Engineer: The target is a histidine triad (HIT) family protein from Gammaproteobacteria.

Target sequence: MSAVDNCVFCKIVKGELPAVKLFEDADALAFMDVFPASVGHALVICRDHHANLLDMPDDGLAATAVVARRIAQAIMTALRPDGFQIRQFNGAAAGQTVFHYHVHIVPVHQGVGAPAHGRERSDPHVLEELAARIRAALA

Starting minibinder: SLSRELYAVARFLLDPTSPYLRAYILWAAPRVISKMREREAAGEATRSERRGLRRLERGYRAFQRRYPESGVTPLR

The two are predicted to dock like this:
């Protein structure tokens, strides 16, 4: 079984697993994190399977970064958090658990905090409503 | 489509090859079950879809017992 065959993000890209999508183009896919660290926590992944930052080709890395910025702006507009964090992990020792390059966009509200990761599954209805708001803000 | 999601999720419940797929399935399965139950209640589910739903419900209950949410590996 190859790394691609076991990759949850590859399965989402192929349509083999469902996702609450926000945006996609030829290079990147954005969707809602289903165990969010905060309200509106989103993921932006490259569509091609590369393990992490060091494996990314320059053009794919640049395209993914532009999409991440677009999603972050849409989150700021739609959900009006006080700010956001960008998180990206490289290697198991650094906390990486999915070896397919992805960027977390984690909204932050003053006084609430933003834990390292989510611990509870999101309600799908709530998540789809948040996604609709973010999509509407993408312009 | 919802039918495609039903069969995809059911397949992974039977043979979850990765801890990270297990986490995603814990989210995906109840979503698909809920949507299929709504379809069934509206009289819109085919016989095949109803059979698939019952299989998914059974598989998900067994899956939850085997892989409780407290052991979920974060997607990082």
């Amino acid at each position: 079984m190859s790394a691609v065959d076991n990759c949850v993000f590859c399965k989402i890209v192929k349509g083999e697993l469902p996702a609450v999508k926000l945006f996609e183009d030829a290079d990147a896919l954005a969707f809602m994190d289903v165990f969010p660290a905060s309200v509106g926590h989103a993921l932006v992944i490259c569509r091609d399977h590369h393990a992490n930052l060091l494996d990314m080709p320059d053009d794919g890395l640049a395209a993914t970064a532009v999409v991440a910025r677009r999603i972050a702006q849409a989150i700021m507009t739609a959900l009006r958090p006080d700010g956001f964090q960008i998180r990206q992990f490289n290697g198991a020792a650094a906390g990486q658990t999915v070896f397919h390059y992805h960027v977390h966009i984690v909204p932050v509200h003053q006084g609430v905090g933003a834990p390292a990761h989510g611990r509870e599954r999101s309600d799908p209805h709530v998540l789809e409503e948040l996604a609709a708001r973010i999509r509407a803000a993408l312009a | 489509s919802l039918s495609r999601e039903l069969y995809a999720v059911a397949r992974f419940l039977l043979d979850p090859t990765s801890p990270y797929l297990r986490a995603y399935i814990l989210w995906a399965a109840p979503r698909v079950i809920s949507k299929m139950r709504e379809r069934e209640a509206a009289g819109e589910a085919t016989r095949s879809e109803r059979r698939g739903l019952r299989r998914l419900e059974r598989g998900y209950r067994a899956f939850q017992r085997r892989y409780p949410e407290s052991g979920v590996t974060p997607l990082r």

Analyst: The structures are computed, and every effect on binding is a prediction that no experiment has checked.

Engineer: What do E5Q and F12M do together in the binder's first helix?

Analyst: The starting design has no reliable placement on the target, so the old contacts are unknown. Predicted affinity rises sharply, and this mutant becomes the baseline for further changes. Q5 rests on target L17 and P18, and M12 on target K11, E16 and L17. Removing a negative charge near target E16 may help, as may a flexible methionine, but their effects can't be separated.

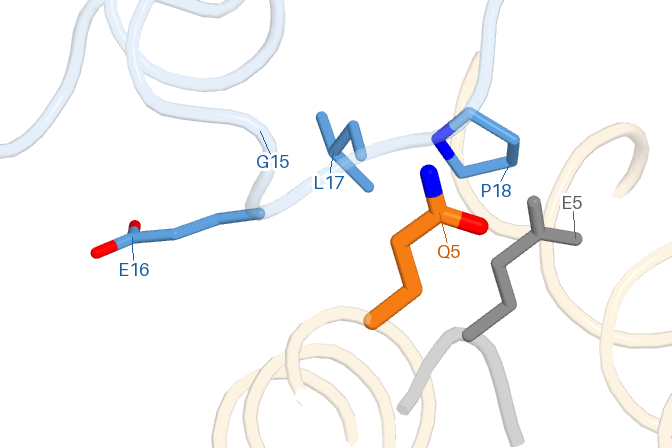
Binder change E5Q, with the old side chain gray, the new one orange and target G15, E16, L17 and P18 blue. These views use one predicted model apiece and draw its polar contacts as dashes; a bond that most other predictions lack is treated as absent in the text.

Engineer: What about adding V9Y and P74W?

Analyst: Binder V9 grazes target E16 and L17, while loop residue P74 has no consistent partner. The mutant underperforms badly in silico, so the baseline stays. No dependable binding arrangement emerges, perhaps because one or both larger rings don't fit.

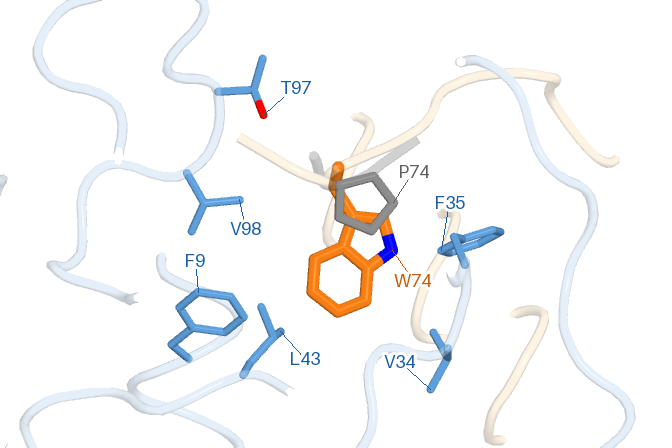
Binder change P74W, with target F9, V34, F35, L43, T97 and V98.

Engineer: How does Y20D fare in the second helix?

Analyst: Binder Y20 lies against target T97. With aspartate the modelled interaction gets weaker, and the change is dropped. D20 touches target V98 instead, while binder A23 leaves target F35 and binder W27 loses its hydrogen bond to the target's S122 backbone. Those losses along the helix may explain the cost.

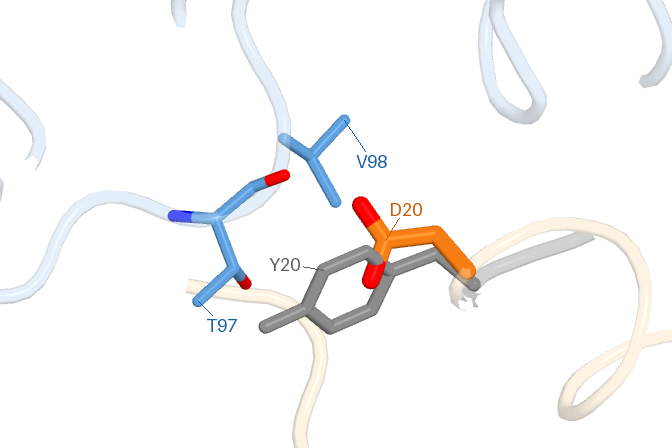
Binder change Y20D, with target T97 and V98.

Engineer: And W27F with Y60E?

Analyst: Binder W27, in the second helix, sits among target P18, A19, V20, V34, P124 and L127, besides bonding to S122. Y60, in the third helix, makes no lasting contact. Predicted affinity falls steeply, and neither change is kept. The binder has no reliable placement. I suspect the smaller ring underfills that hydrophobic pocket, though Y60E could contribute.

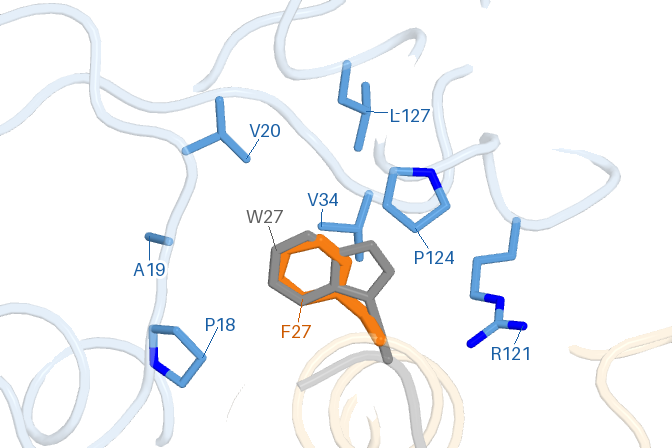
Binder change W27F, with target P18, A19, V20, V34, P124 and L127.

Engineer: What happens with V32A alone?

Analyst: Binder V32, also in the second helix, leans on target P18. The modelled interaction gets much weaker, so valine stays. Alanine makes no stable contact, and binder R4 and A8 lose contacts along target K14 to E16. Valine's branched side chain probably helps seat both helices around P18.

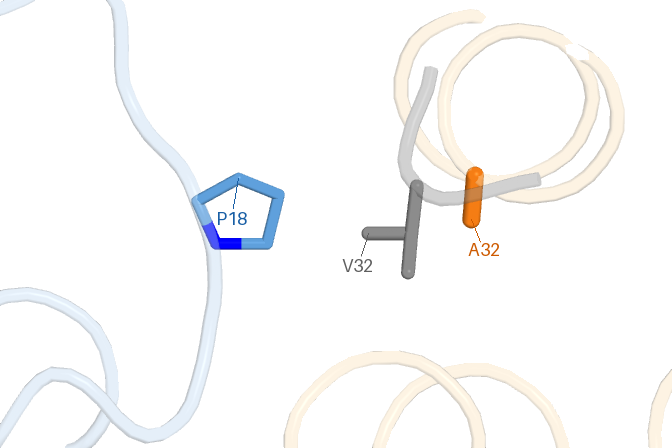
Binder change V32A, with target P18.

Engineer: What does Y24V do?

Analyst: Binder Y24 nestles against target V8, I12, L17 and V34 and hydrogen-bonds to the P18 backbone. This mutant underperforms by a wide margin in silico and is set aside. Valine reaches only target V8, and the binder shifts. New hydrogen bonds elsewhere apparently can't replace what the tyrosine supplies.

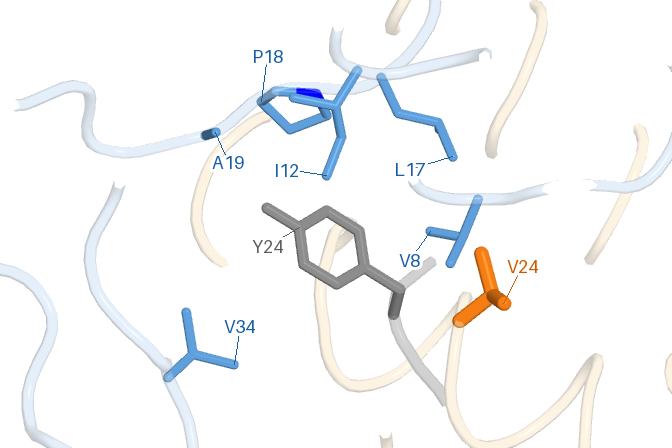
Binder change Y24V, with target V8, I12, L17, P18 and V34.

Engineer: How about P74Y and L75W in the binder's tail?

Analyst: P74 has no regular contact, and the L75 backbone hydrogen-bonds to target H104. Predicted affinity falls a long way, leaving the baseline as it is. Y74 engages target F35, T97, H117 and G118, and W75 meets target V8, F9, L43 and V98, but the binder's first helix loses contacts. Accommodating the bulkier tail may pull that helix out of position.

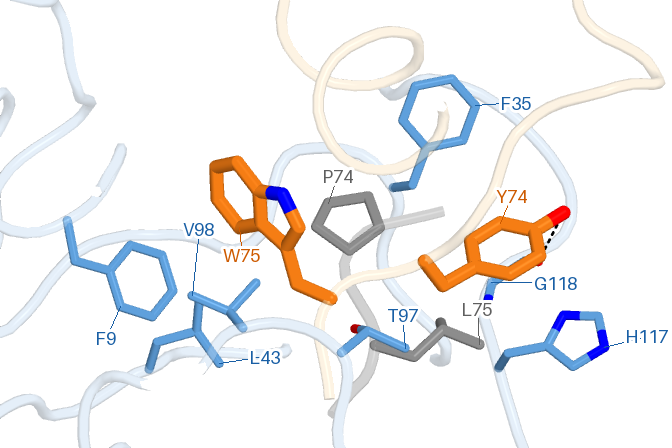
Binder changes P74Y and L75W, with target F9, F35, L43, T97, V98, H117 and G118.

Engineer: What comes of S34E?

Analyst: Binder S34, in the second helix, has no persistent target partner. The mutant outperforms the baseline in silico and replaces it. E34 hydrogen-bonds to target H125, probably because glutamate spans a gap that serine cannot.

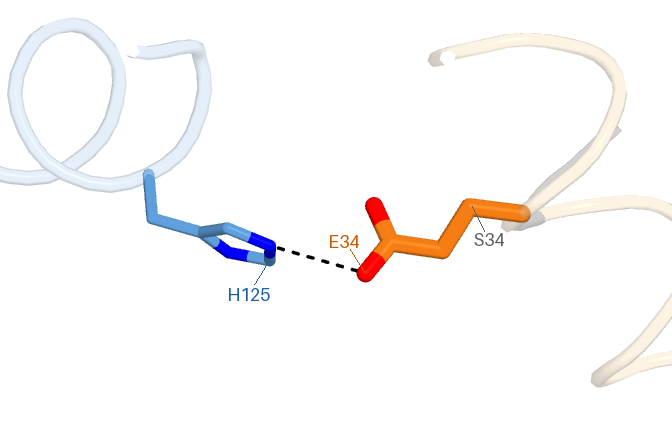
Binder change S34E, with target H125.

Engineer: With E34 in place, what does L21Y do?

Analyst: Binder L21 sits against target V8 and K11. The modelled interaction gets weaker, so leucine remains. Y21 touches target N6 and V8 and hydrogen-bonds to the N6 and C7 backbone. However, binder T17 loses its bond to target N6, and binder R4 and M12 lose some packing, which may outweigh the gains.

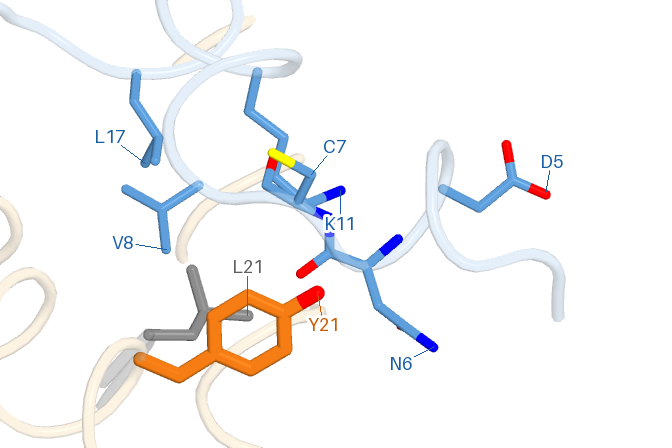
Binder change L21Y, with target N6, C7, V8 and K11.

Engineer: And Y24F?

Analyst: Binder Y24 has its ring against the hydrophobic patch around target I12, plus that bond to the target's P18 backbone. Predicted affinity falls markedly, and tyrosine is retained. Phenylalanine still contacts target V8, I12, L17 and P18, but cannot make the hydrogen bond. That suggests the hydroxyl matters as well as the ring.

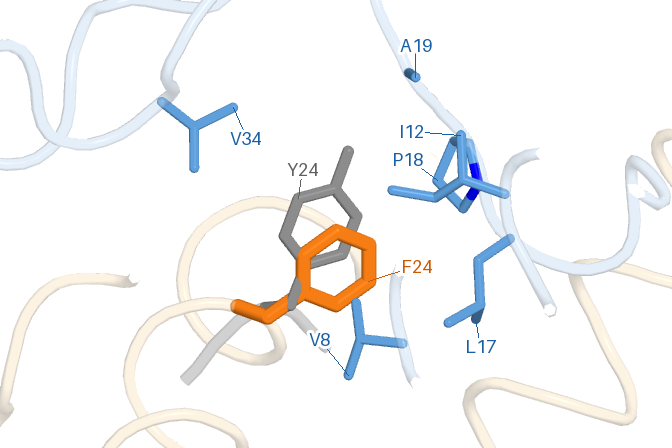
Binder change Y24F, with target V8, I12, L17, P18 and V34.

Engineer: What is the result for W27Q?

Analyst: Binder W27 occupies its hydrophobic pocket, here also touching target R121, and bonds to the target's S122 backbone. In silico the mutant underperforms severely and is discarded. It has no trustworthy bound position. Glutamine can donate a hydrogen bond, but presumably lacks the broad nonpolar surface this pocket needs.

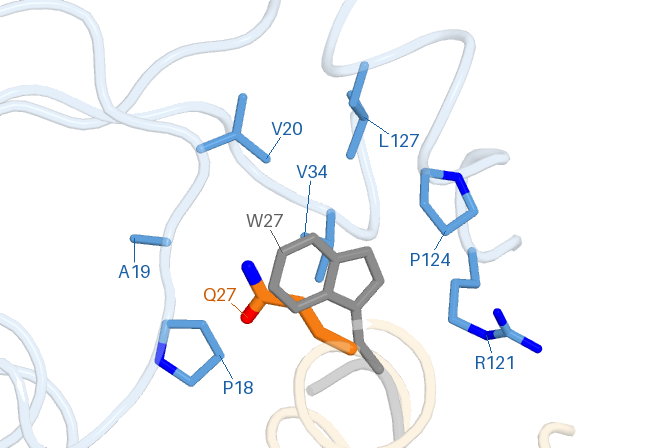
Binder change W27Q, with target P18, V20, V34, R121, P124 and L127.

Engineer: How do Q5L and A28F fare together?

Analyst: Both binder residues touch target P18, and Q5 also meets target L17. The modelled interaction gets far weaker, so neither change carries forward. The binder's placement becomes uncertain. Phenylalanine may crowd a spot sized for alanine, but losing the glutamine could matter too.

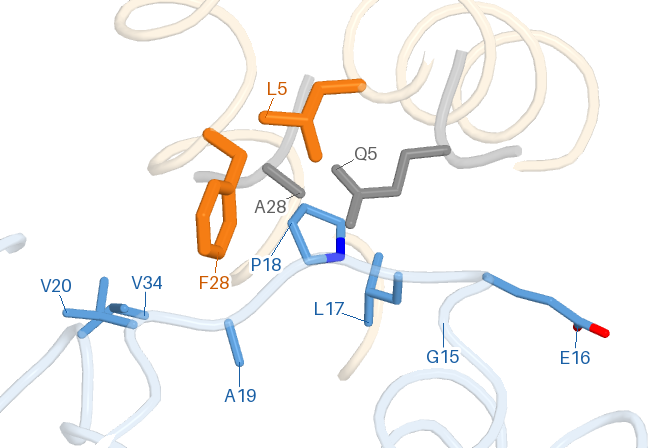
Binder changes Q5L and A28F, with target G15 through V20 and V34.

Engineer: What about V72T in the tail?

Analyst: Binder V72 contacts target F35, R119 and E120. Predicted affinity is essentially unchanged, and the baseline keeps valine. The similarly shaped threonine retains only target R119, suggesting that the other contacts contribute little.

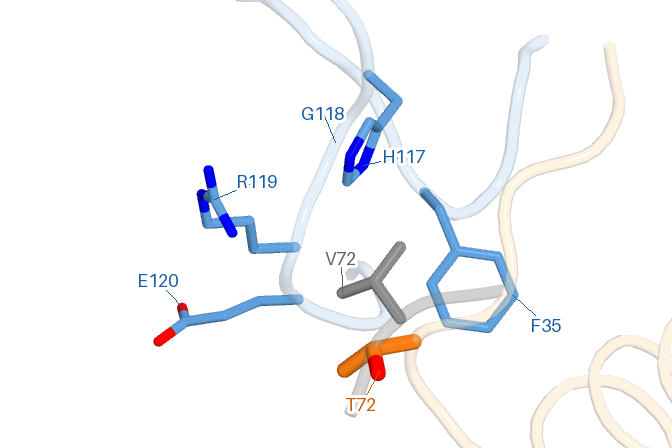
Binder change V72T, with target F35 and H117 through E120.

Engineer: What does L26H do in the second helix?

Analyst: The backbone of binder L26 hydrogen-bonds to target R121. Predicted affinity rises, and H26 joins the baseline. Histidine only brushes R121, while binder E69 gains contact with that arginine and binder V72 trades target F35 for H117. The contacts don't clearly explain the gain.

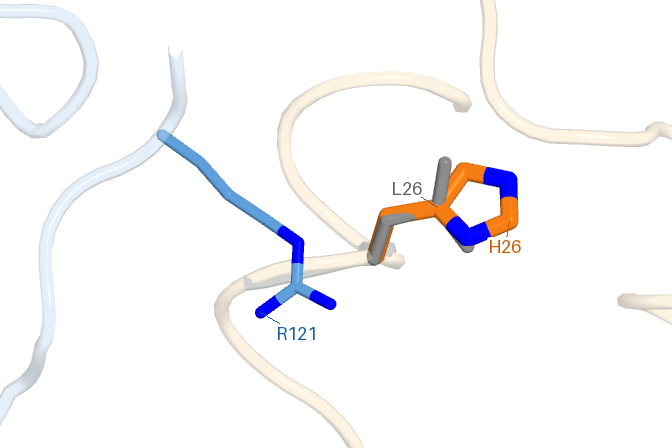
Binder change L26H, with target R121.

Engineer: How does Y20D behave on this baseline?

Analyst: Binder Y20 still rests on target T97. This time the modelled interaction holds about level, and tyrosine stays. D20 again meets target V98, but binder A23 and W27 avoid their earlier losses. The cost of this change seems to depend on the surrounding sequence.

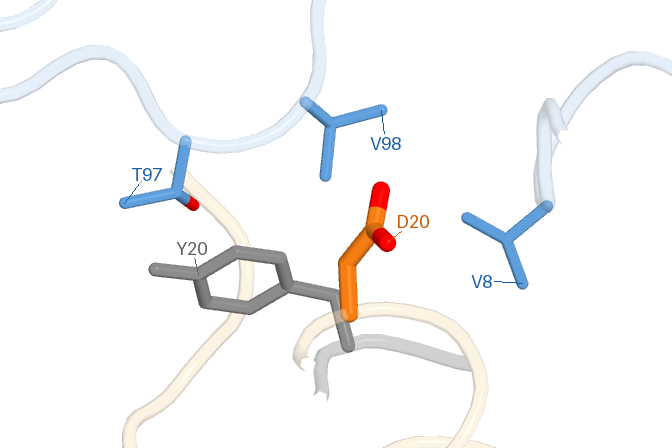
Binder change Y20D, with target V8, T97 and V98.

Engineer: And T17F, in the loop after the first helix?

Analyst: Binder T17 hydrogen-bonds to target N6. The mutant roughly matches the baseline in silico and isn't adopted. F17 lies against target N6 and K11, so added packing may offset the missing bond.

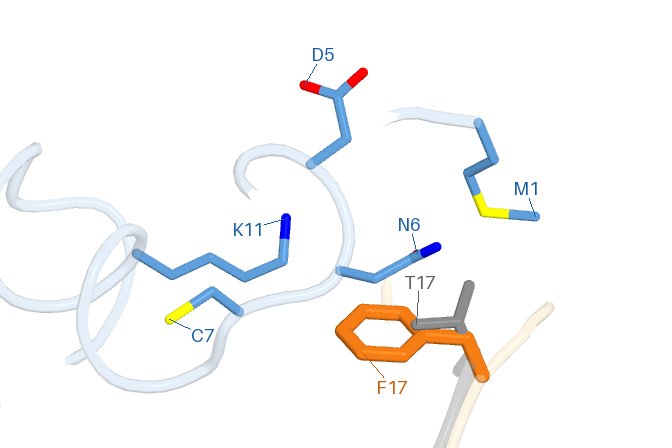
Binder change T17F, with target D5, N6, C7 and K11.

Engineer: What happens with W27M?

Analyst: Binder W27 spans the pocket from target P18 and V34 to P124 and L127, bonding to the S122 backbone. Predicted affinity falls heavily, so tryptophan stays. Methionine reaches only target V34. Hydrophobic character alone seems insufficient without the indole's size and hydrogen-bond donor.

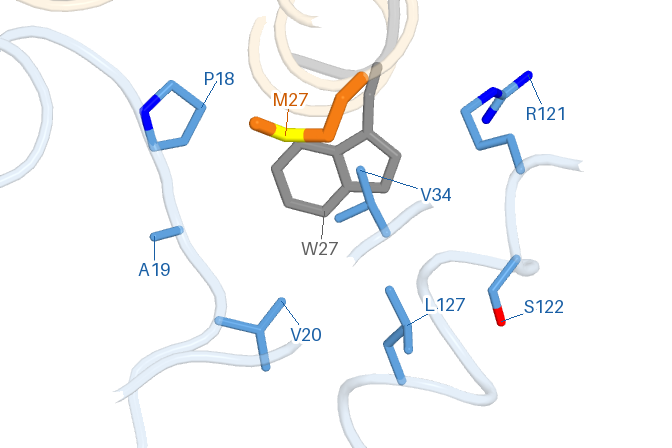
Binder change W27M, with target P18, V20, V34, R121, S122 and L127.

Engineer: How about V32E with L75G?

Analyst: Binder V32 touches target P18, while L75 contacts target F9 and V98 and bonds through its backbone to H104. The modelled interaction gets much weaker, and both changes are left out. E32 still meets P18, and G75 keeps the backbone bond but loses the packing. A charge beside the proline, the missing leucine side chain or both could be responsible.

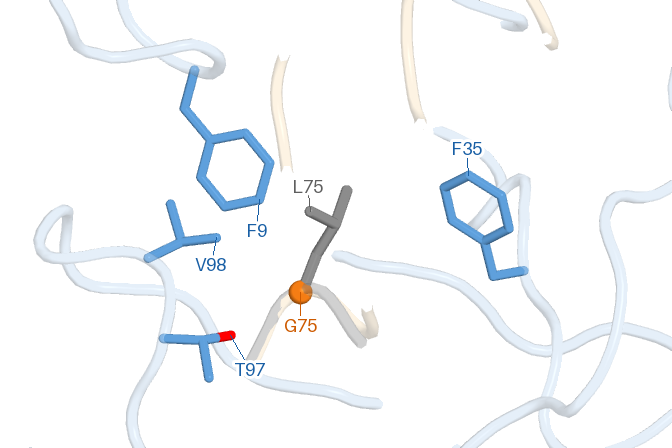
Binder change L75G, with target F9, F35, T97 and V98.

Engineer: What do Y20E and I25L do?

Analyst: Binder Y20 contacts target T97, and I25 has no sustained contact. In silico this mutant outperforms the baseline, and both changes are kept. E20 reaches target T97 and V98, L25 skims target L17, and binder L21 gains target V8. Glutamate's greater length may suit this spot better than aspartate's, but neither change can take the credit alone.

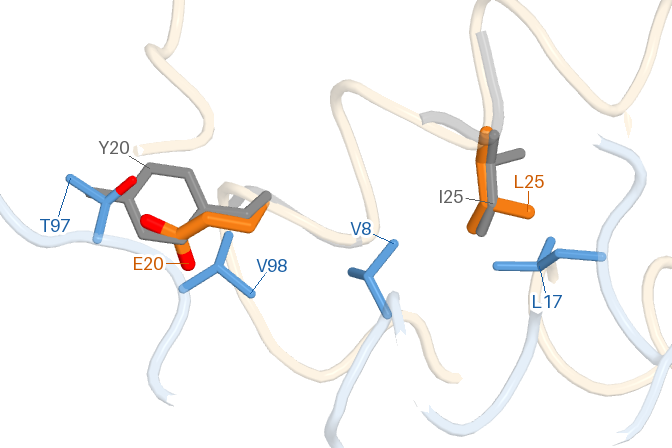
Binder changes Y20E and I25L, with target V8, L17, T97 and V98.

Engineer: Which design is best overall?

Analyst: The one carrying E5Q, F12M, Y20E, I25L, L26H and S34E. It far outperforms the start in silico, and its interface is confidently predicted.

Its sequence: SLSRQLYAVARMLLDPTSPELRAYLHWAAPRVIEKMREREAAGEATRSERRGLRRLERGYRAFQRRYPESGVTPLR

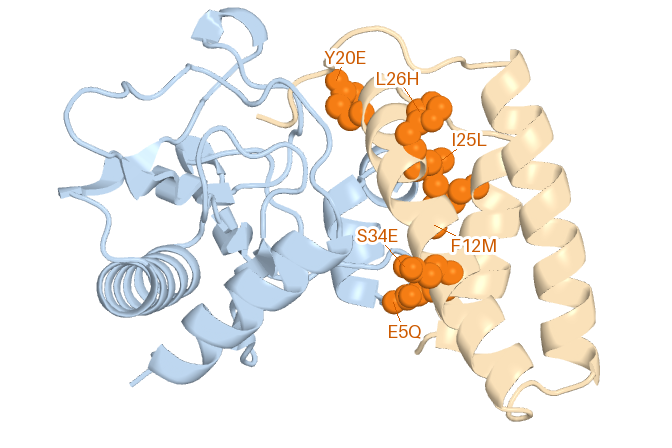
The final complex, with the target pale blue, the binder pale orange and side chains that differ from the start as orange spheres.

Engineer: What does this target want from a binder?

Analyst: The predictions favor aromatic anchors on the second helix that combine packing with hydrogen bonds to the target backbone. Binder Y24 covers target V8, I12, L17 and V34 and bonds to P18. Binder W27 fills the pocket lined by target P18, V20, V34, P124 and L127 and bonds to S122.

Around them, the favored design places compact, nonpolar A28 and V32 against target P18, and uncharged Q5 and M12 along target E16 and L17. At the edges, binder E34 reaches target H125, and binder R31 and E69 form salt bridges with target E128 and R121 respectively. Binder H26 is favored for unclear reasons, as is E20 paired with L25, while the tail lies along target T97, V98 and H117.

Binder positions 17 and 72 appear to allow some variation. The predictions argue against replacing either anchor, shrinking V32, putting tyrosine at 21 or adding large rings at 74 and 75 together, since new local contacts can come at the expense of others across the interface.